Tuning a nanobody against a TetR/AcrR family regulator

The starting design is a 121-residue nanobody that lies across a mostly helical face of its target, a TetR/AcrR family transcriptional regulator C-terminal domain-containing protein from Negativicutes. All structures here are computed, so every effect on binding is a prediction rather than a measurement.

Target sequence: MITRQTTKEILAASIMELAKRKSVDKITVKEIAGNCNLTSPTFYHHFQDKYQLLAWIYNRKLEALFTSASGIVSWHQMLMAVCSPLQDNRAFYSNVLKNTAGQTSFRYRTNDYAIALLVKCLQECNGGKKLPADILFFLRFYMRACSETINDWFLEGEKISLEELTALLDAAMPEPLEPYLKPQPGLAAGNLQNGF

Starting nanobody: EVQLVESGGGLVQPGGSLRLSCAASGRNFDLFDMGWFRQAPGKGRELVASIGFNGDKTYYPDSVEGRFTISRDNAKRMVYLQMNSLRAEDTAVYYCAAEDVLSYSDEYDYWGQGTQVTVSS

Backbone model:
Amino acid sequence: MITRQTTKEILAASIMELAKRKSVDKITVKEIAGNCNLTSPTFYHHFQDKYQLLAWIYNRKLEALFTSASGIVSWHQMLMAVCSPLQDNRAFYSNVLKNTAGQTSFRYRTNDYAIALLVKCLQECNGGKKLPADILFFLRFYMRACSETINDWFLEGEKISLEELTALLDAAMPEPLEPYLKPQPGLAAGNLQNGF
Amino acid sequence: EVQLVESGGGLVQPGGSLRLSCAASGRNFDLFDMGWFRQAPGKGRELVASIGFNGDKTYYPDSVEGRFTISRDNAKRMVYLQMNSLRAEDTAVYYCAAEDVLSYSDEYDYWGQGTQVTVSS
């Protein structure tokens, strides 16, 4: 059976290959498209710029995690699964994290996307009702702190195990988030776990 | 700041089709839920289609389901409304609207100027 790659996947493979040789801030759209026998107009048909492509590479894995939660996923297991792409391709993600900043920041783009996915998931579990404003504030606060801590741990050489890191991040959770991210027995939050 | 500009409205006969476009400018389009609303004279605005920030979920009220299709293109920063089998009661000004998923508000944050759709013989 032949499985066809999408154009987005071909472009993703191209920039990941080029990133083995160059920092991502120096890779051009012309190089990305040319390396896979495509054109710059074809690239722009699918992505606004290369930074959108870089974020897409990670974000699609995160989307797949949320939609493929065929088993029950605890918050601890989710933290581990969010980190595994970094460990699966250390050279690429080190390049991306070091060589994007400000408005091109990979950290910023992917973290806000992850928060948006989680917000939608939690709202679906609550009949589509928007999260209380204070819960959204704590979620954004906690998710950004987790993201920065994970990125630092990764770039500094992963000096503690992933299991130790995620246990510490779980222990650092603001108490108001616990009913949302760590549902208690008898609270009927099974949809949250199934929505992962 | 986000700006939304609609186009594609016009006059069409009953049973006809139109495609509305909404061009978005500004940052973080990828984090916005998008919607199309309409407002007939003397009536309030009503949602006629919405699409999630990642394109996964769409919603249509019963009055347009099966006839209208919303889509988005995040690379081009565009949202579309394909309107088929148009009826006289679809006559209205159609607005594109955006809601930041991370907003503390429970309302759509940004609105276009509107485009007129008129369905008449």

Numbering runs sequentially along each chain, with no antibody scheme. Nanobody L31, F53, V101 and L102 cover the target helix from D112 to K120, while nanobody Y104 rests on target A133, L136 and F137. Around this core, nanobody D33, K57 and E99 form salt bridges with target K120, E124 and K130, respectively. Each design mutates the best one so far, the incumbent, and is compared with it.

The first design combines N28E in CDR1, F53Y in CDR2, and Y104K and D106E in CDR3, and it scores far below the start in the prediction. No reliable pose emerges. Adding a hydroxyl to the ring against target Y113, A116, L117 and K120 could be costly, as could putting lysine on the hydrophobic patch at target L136 and F137, but the four mutations cannot be separated.

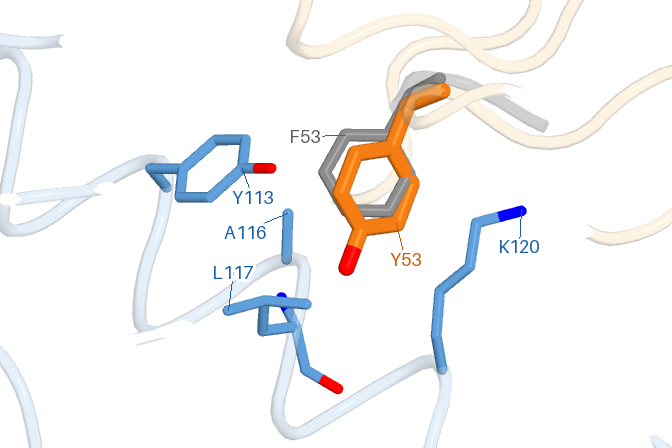
F53Y beside target Y113, A116, L117 and K120, with the old side chain gray, the new one orange and target residues blue. Dashes in these pictures mark polar contacts in a single prediction; only those that persist from model to model count as bonds in the text.

D33Y, in CDR1, is expected to hurt badly. The aspartate pairs with target K120, whereas the tyrosine design has no dependable placement. Losing the charge is a likely cause, perhaps compounded by the ring's bulk.

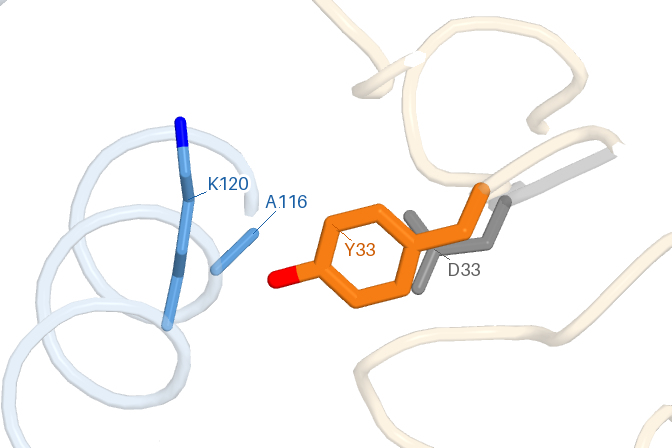
D33Y with target A116 and K120.

E99D and D106E, both in CDR3, come out ahead in the prediction, and this design becomes the incumbent. Position 99 keeps its salt bridge to target K130 with a shorter side chain, and 106 still only grazes that lysine. The contacts do not explain the gain or assign it to either mutation.

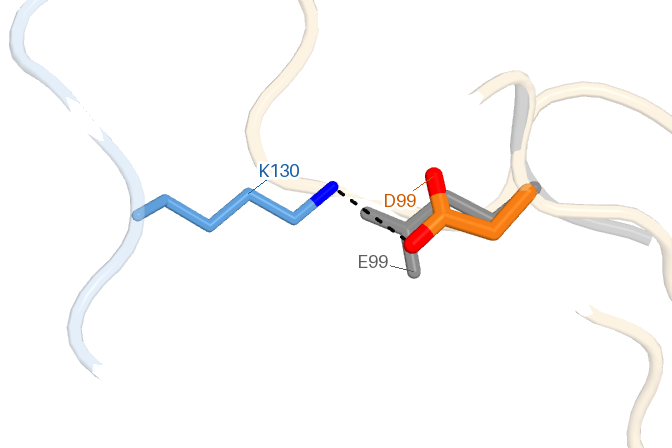
E99D with target K130.

L102K, in CDR3, is predicted to destabilize the complex severely. Leucine lies against target D112, I115, A116 and R140. Lysine keeps the backbone hydrogen bond to R140 and adds a salt bridge to D112, but loses the packing on A116 and R140. A new ion pair apparently cannot pay for placing a charge in this partly hydrophobic site.

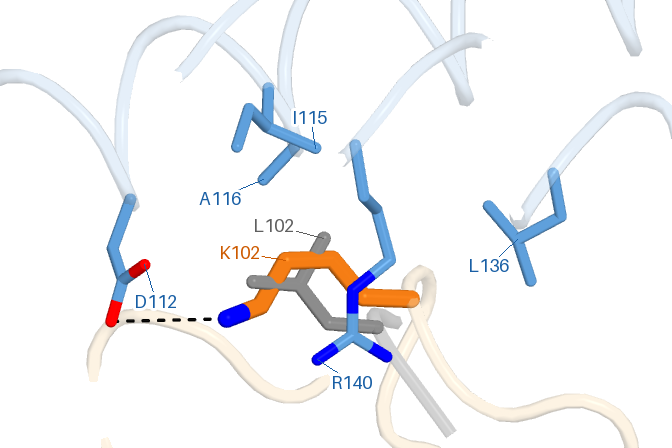
L102K among target D112, I115, A116, L136 and R140.

With F53W in CDR2, the design underperforms in silico. Tryptophan meets the same target residues as phenylalanine: Y113, A116, L117 and K120. The larger ring may fit less comfortably, though the contacts show no cause.

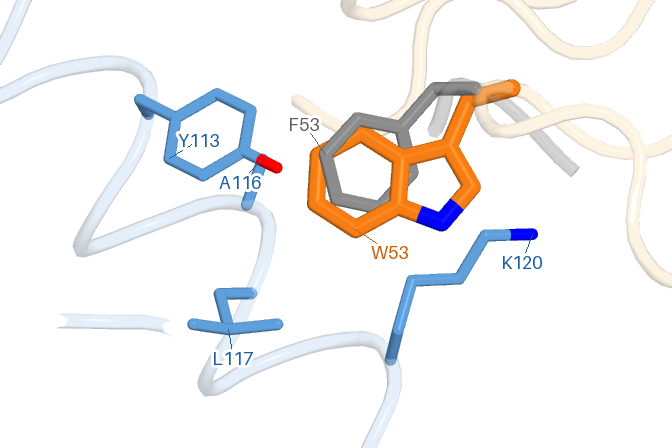
F53W against target Y113, A116, L117 and K120.

L102I leaves the prediction about level, so the incumbent stays. Isoleucine gives up packing on target R140 but keeps the backbone hydrogen bond to it and still covers D112, I115 and A116. Given the lysine result, hydrophobic character seems to matter more than exact branching.

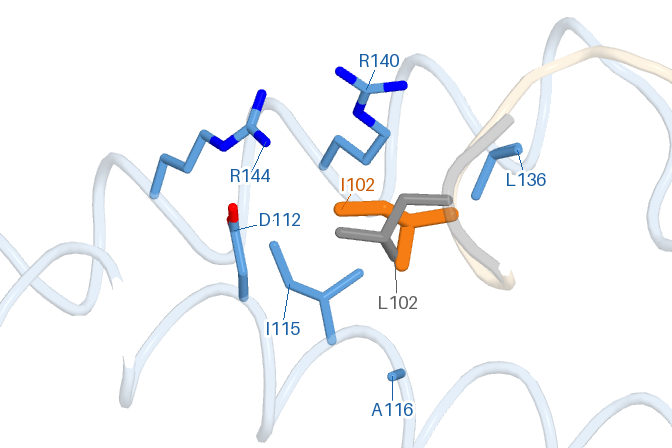
L102I among target D112, I115, A116, L136, R140 and R144.

N54D in CDR2 plus S105E in CDR3 comes out behind in the prediction. Nanobody N54 lightly touches target E63, Y113 and L117, while aspartate brushes only Y113. Position 105 stays marginal to target K130, and nanobody L102 loses its packing on target R140. An acid near E63 may be unwelcome, but neither mutation is isolated.

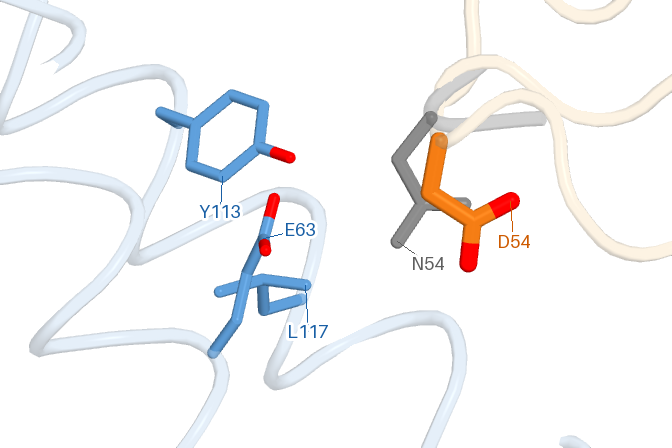
N54D near target E63, Y113 and L117.

N54T makes no real difference in silico and is not kept. Threonine, also small and polar, makes the same glancing contacts with target E63, Y113 and L117. Nanobody D56 now sits near the like-charged E63, with no evident net cost.

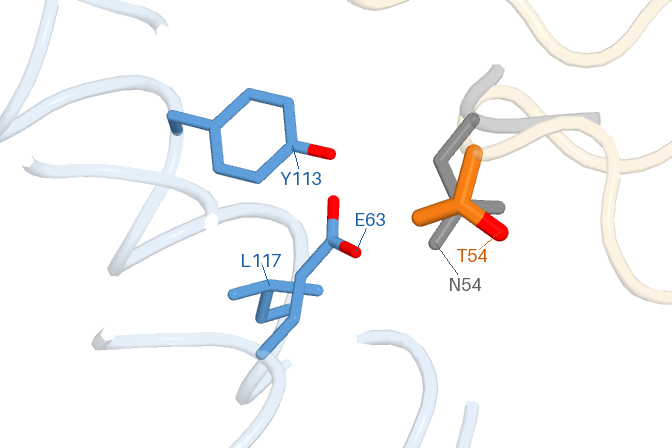
N54T near target E63, Y113 and L117.

The CDR2 pair N54Q and K57N roughly ties in the prediction, leaving the incumbent in place. Glutamine gains a hydrogen bond to target K120, and position 57 trades its salt bridge and packing with target E124 for a hydrogen bond. K120 loses contact with nanobody V101 and switches its salt bridge from nanobody D33 to D56. Gains and losses may cancel, and that lysine still has an acidic partner.

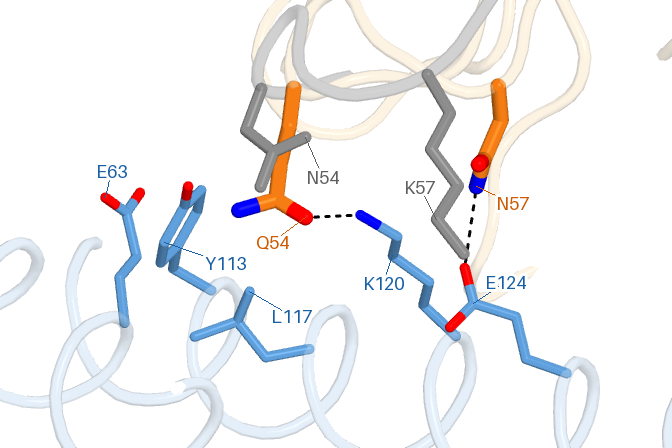
N54Q and K57N with target E63, Y113, L117, K120 and E124.

G52W, in CDR2, is predicted to stabilize the complex and is carried forward. Glycine makes no lasting contact, but tryptophan lies against target K120, and nanobody D33 now packs against that lysine too. A lysine's hydrocarbon stem is a good surface for an aromatic ring, so the indole probably fills unused space beside the salt bridge.

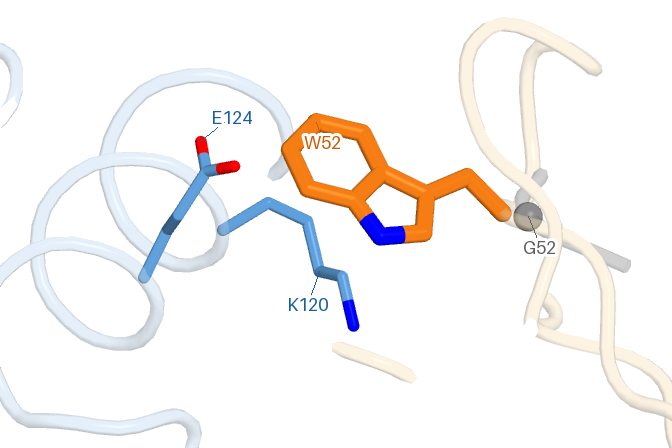
G52W beside target K120 and E124.

Together, N28I in CDR1, F53R in CDR2, and D99N and L102V in CDR3 underperform by a wide margin in silico. The design has no trustworthy pose. It puts a charge on the patch around target L117, removes the acid paired with target K130 and shortens the side chain on target I115. Any of these could contribute, while position 28 has only a faint contact with target Y108 to lose.

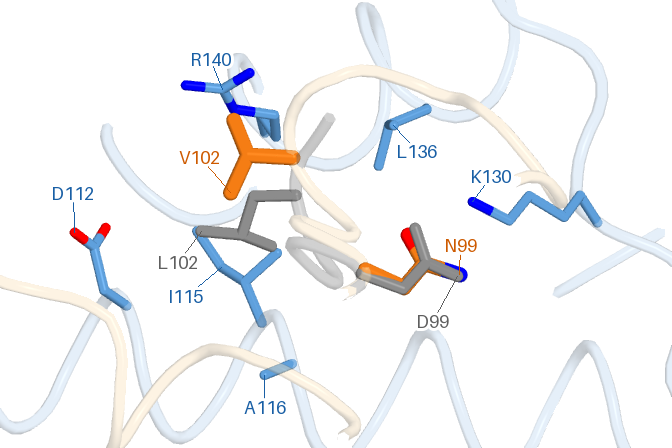
L102V and D99N, laid onto the earlier design's pose, with target D112, I115, A116, K130, L136 and R140.

F29V and L31V in CDR1, D56S in CDR2 and E107D in CDR3 score above the incumbent in the prediction, and all four are kept. In the incumbent, L31 packs only on target D112, whereas valine also reaches Y113 and A116. Position 29 makes no stable contact either way, and 56 and 107 lose faint ones with target T67 and K130. Nanobody R77 gains packing on target Q48, while D33 loses its packing on target K120. Closer seating of V31 is plausible, but the credit belongs to the set.

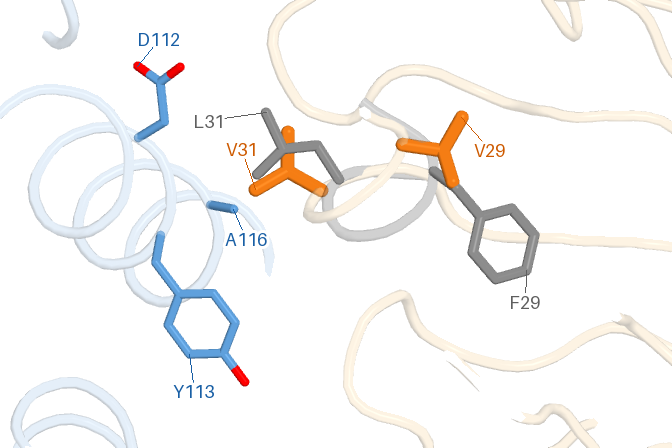
L31V and F29V, with target D112, Y113 and A116.

N54F is expected to hurt. The ring replaces light contacts with packing on target L117 and K120, and nanobody R77 gains a hydrogen bond to target Q48, but nanobody V31 comes off target D112. The added contact may come at the price of shifting the neighboring loop.

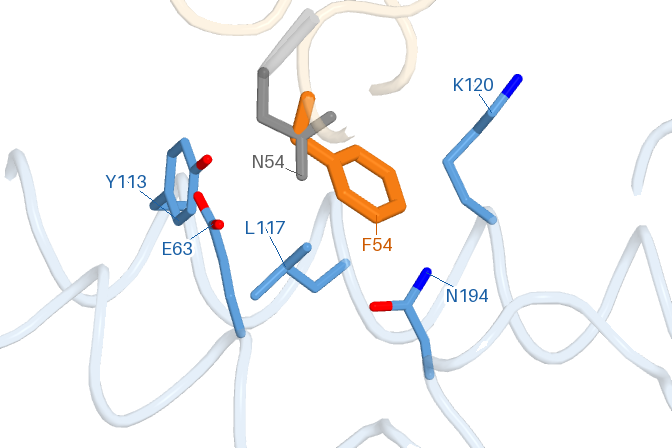
N54F with target E63, Y113, L117, K120 and N194.

For F53L, the prediction falls below the incumbent. Leucine keeps target Y113, A116 and K120 but misses L117, and nanobody V31 loses target Y113. Since tryptophan also trails, phenylalanine looks like the right size for this patch.

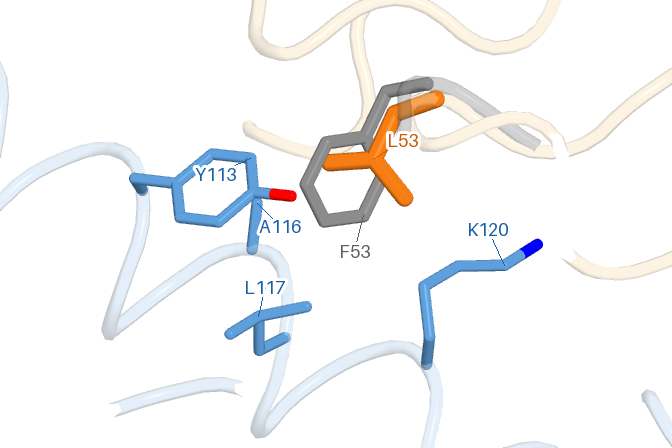
F53L against target Y113, A116, L117 and K120.

D33T in CDR1 with K57R in CDR2 comes out far behind in the prediction. Arginine preserves the salt bridge to target E124, and nanobody R77 gains a hydrogen bond to target Q48, but threonine hardly reaches target K120. The lost ion pair is the likelier culprit, though K57R is not tested alone.

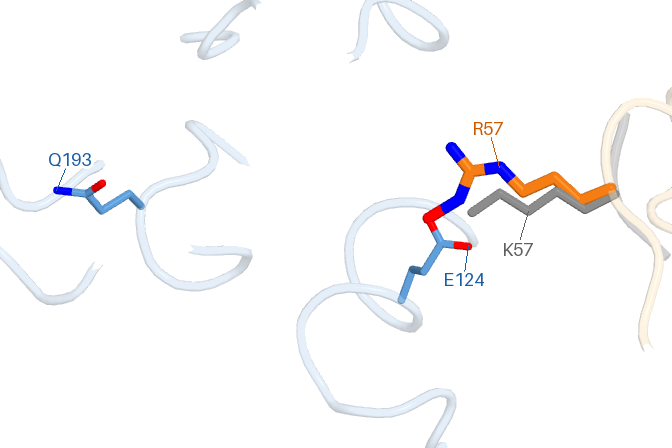
K57R with target E124 and Q193.

D33Q is predicted to destabilize the complex greatly. Glutamine still hydrogen bonds to target K120, and nanobody N54 gains a hydrogen bond to target E63, but the salt bridge is gone. Read alongside tyrosine and threonine, this suggests that K120 needs a negative charge, and a neutral polar partner is not enough.

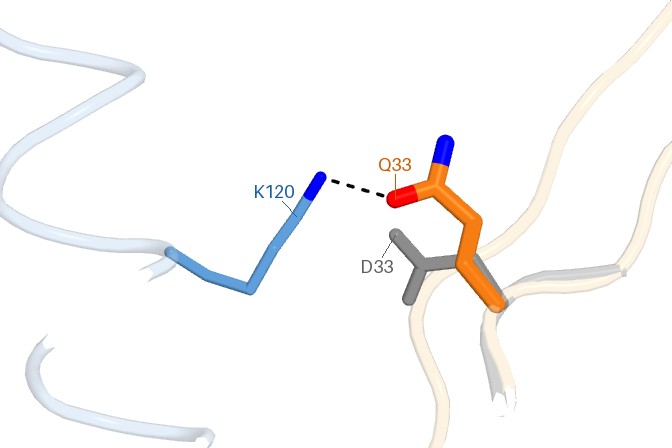
D33Q with target K120.

In CDR3, Y104L with D107I underperforms in silico. Leucine keeps target L136 and F137 but loses tyrosine's packing on A133 and its hydrogen bond to R140. Isoleucine merely skims target K130, and nanobody R77 gains a hydrogen bond to target Q48. Tyrosine's reach and hydroxyl are probably missed, although D107I may share the blame.

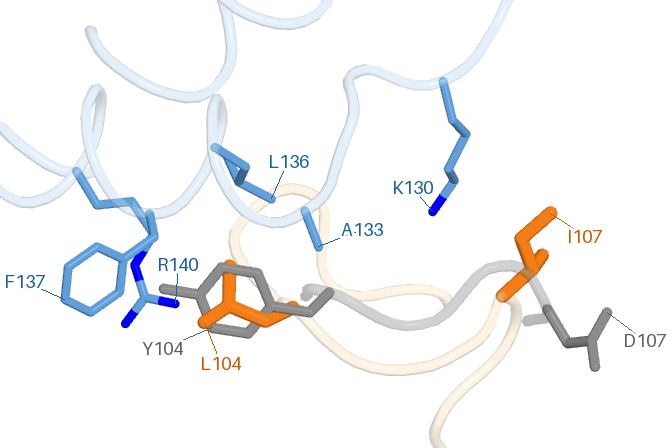
Y104L and D107I with target K130, A133, L136, F137 and R140.

N54I scores far below the incumbent in the prediction. Isoleucine packs on target E63, L117 and F196, and nanobody R27 and R77 gain contacts with target Y108 and Q48. However, nanobody V31 loses target D112, and Y104 loses its hydrogen bond to target R140. As with phenylalanine, a hydrophobic residue here seems to unsettle better contacts elsewhere.

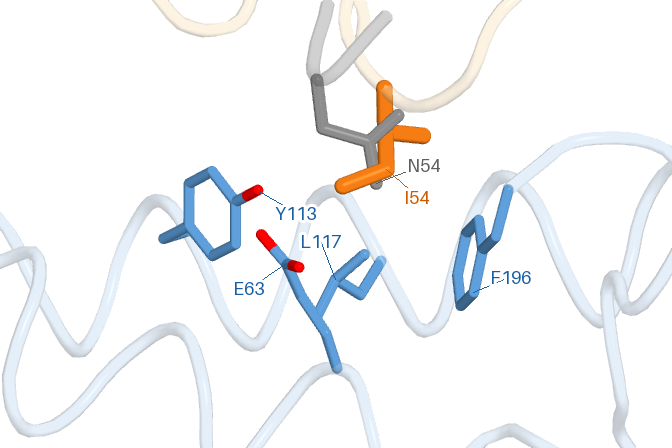
N54I with target E63, Y113, L117 and F196.

The best design overall carries F29V, L31V, G52W, D56S, E99D, D106E and E107D. In the prediction it outperforms the start by a large margin and has a confidently modeled interface.

Final nanobody: EVQLVESGGGLVQPGGSLRLSCAASGRNVDVFDMGWFRQAPGKGRELVASIWFNGSKTYYPDSVEGRFTISRDNAKRMVYLQMNSLRAEDTAVYYCAADDVLSYSEDYDYWGQGTQVTVSS

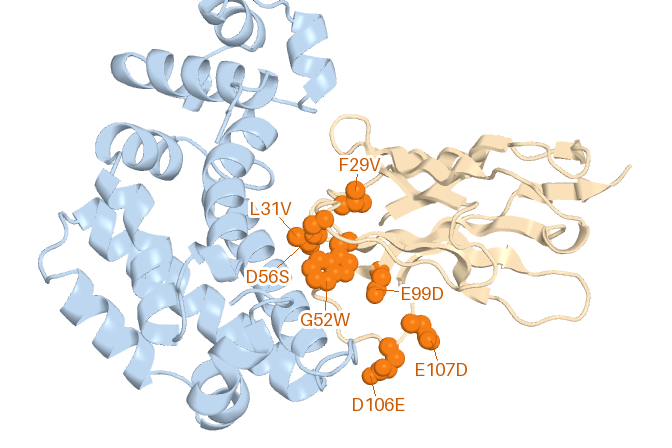
The final complex, with the target pale blue, the nanobody pale orange and side chains that differ from the start as orange spheres.

The predictions favor well-fitted hydrophobic cover along the target helix from D112 to K120. On the nanobody, that means phenylalanine at 53, leucine or isoleucine at 102 and tryptophan at 52, supported by valines at 31 and 101. Tyrosine at 104 suits the neighboring target patch of A133, L136 and F137 while hydrogen bonding to R140.

They also favor matching the surrounding charges, above all with nanobody D33 against target K120. Nanobody D99, K57 and D30 pair with target K130, E124 and R109, though the evidence that each is needed is thinner, and framework N74, A75 and R77 add contacts around target H46 to Q52. The predictions argue against neutralizing position 33, putting lysine at 102, resizing the ring at 53, or making 54 hydrophobic, where neutral polar side chains fare best.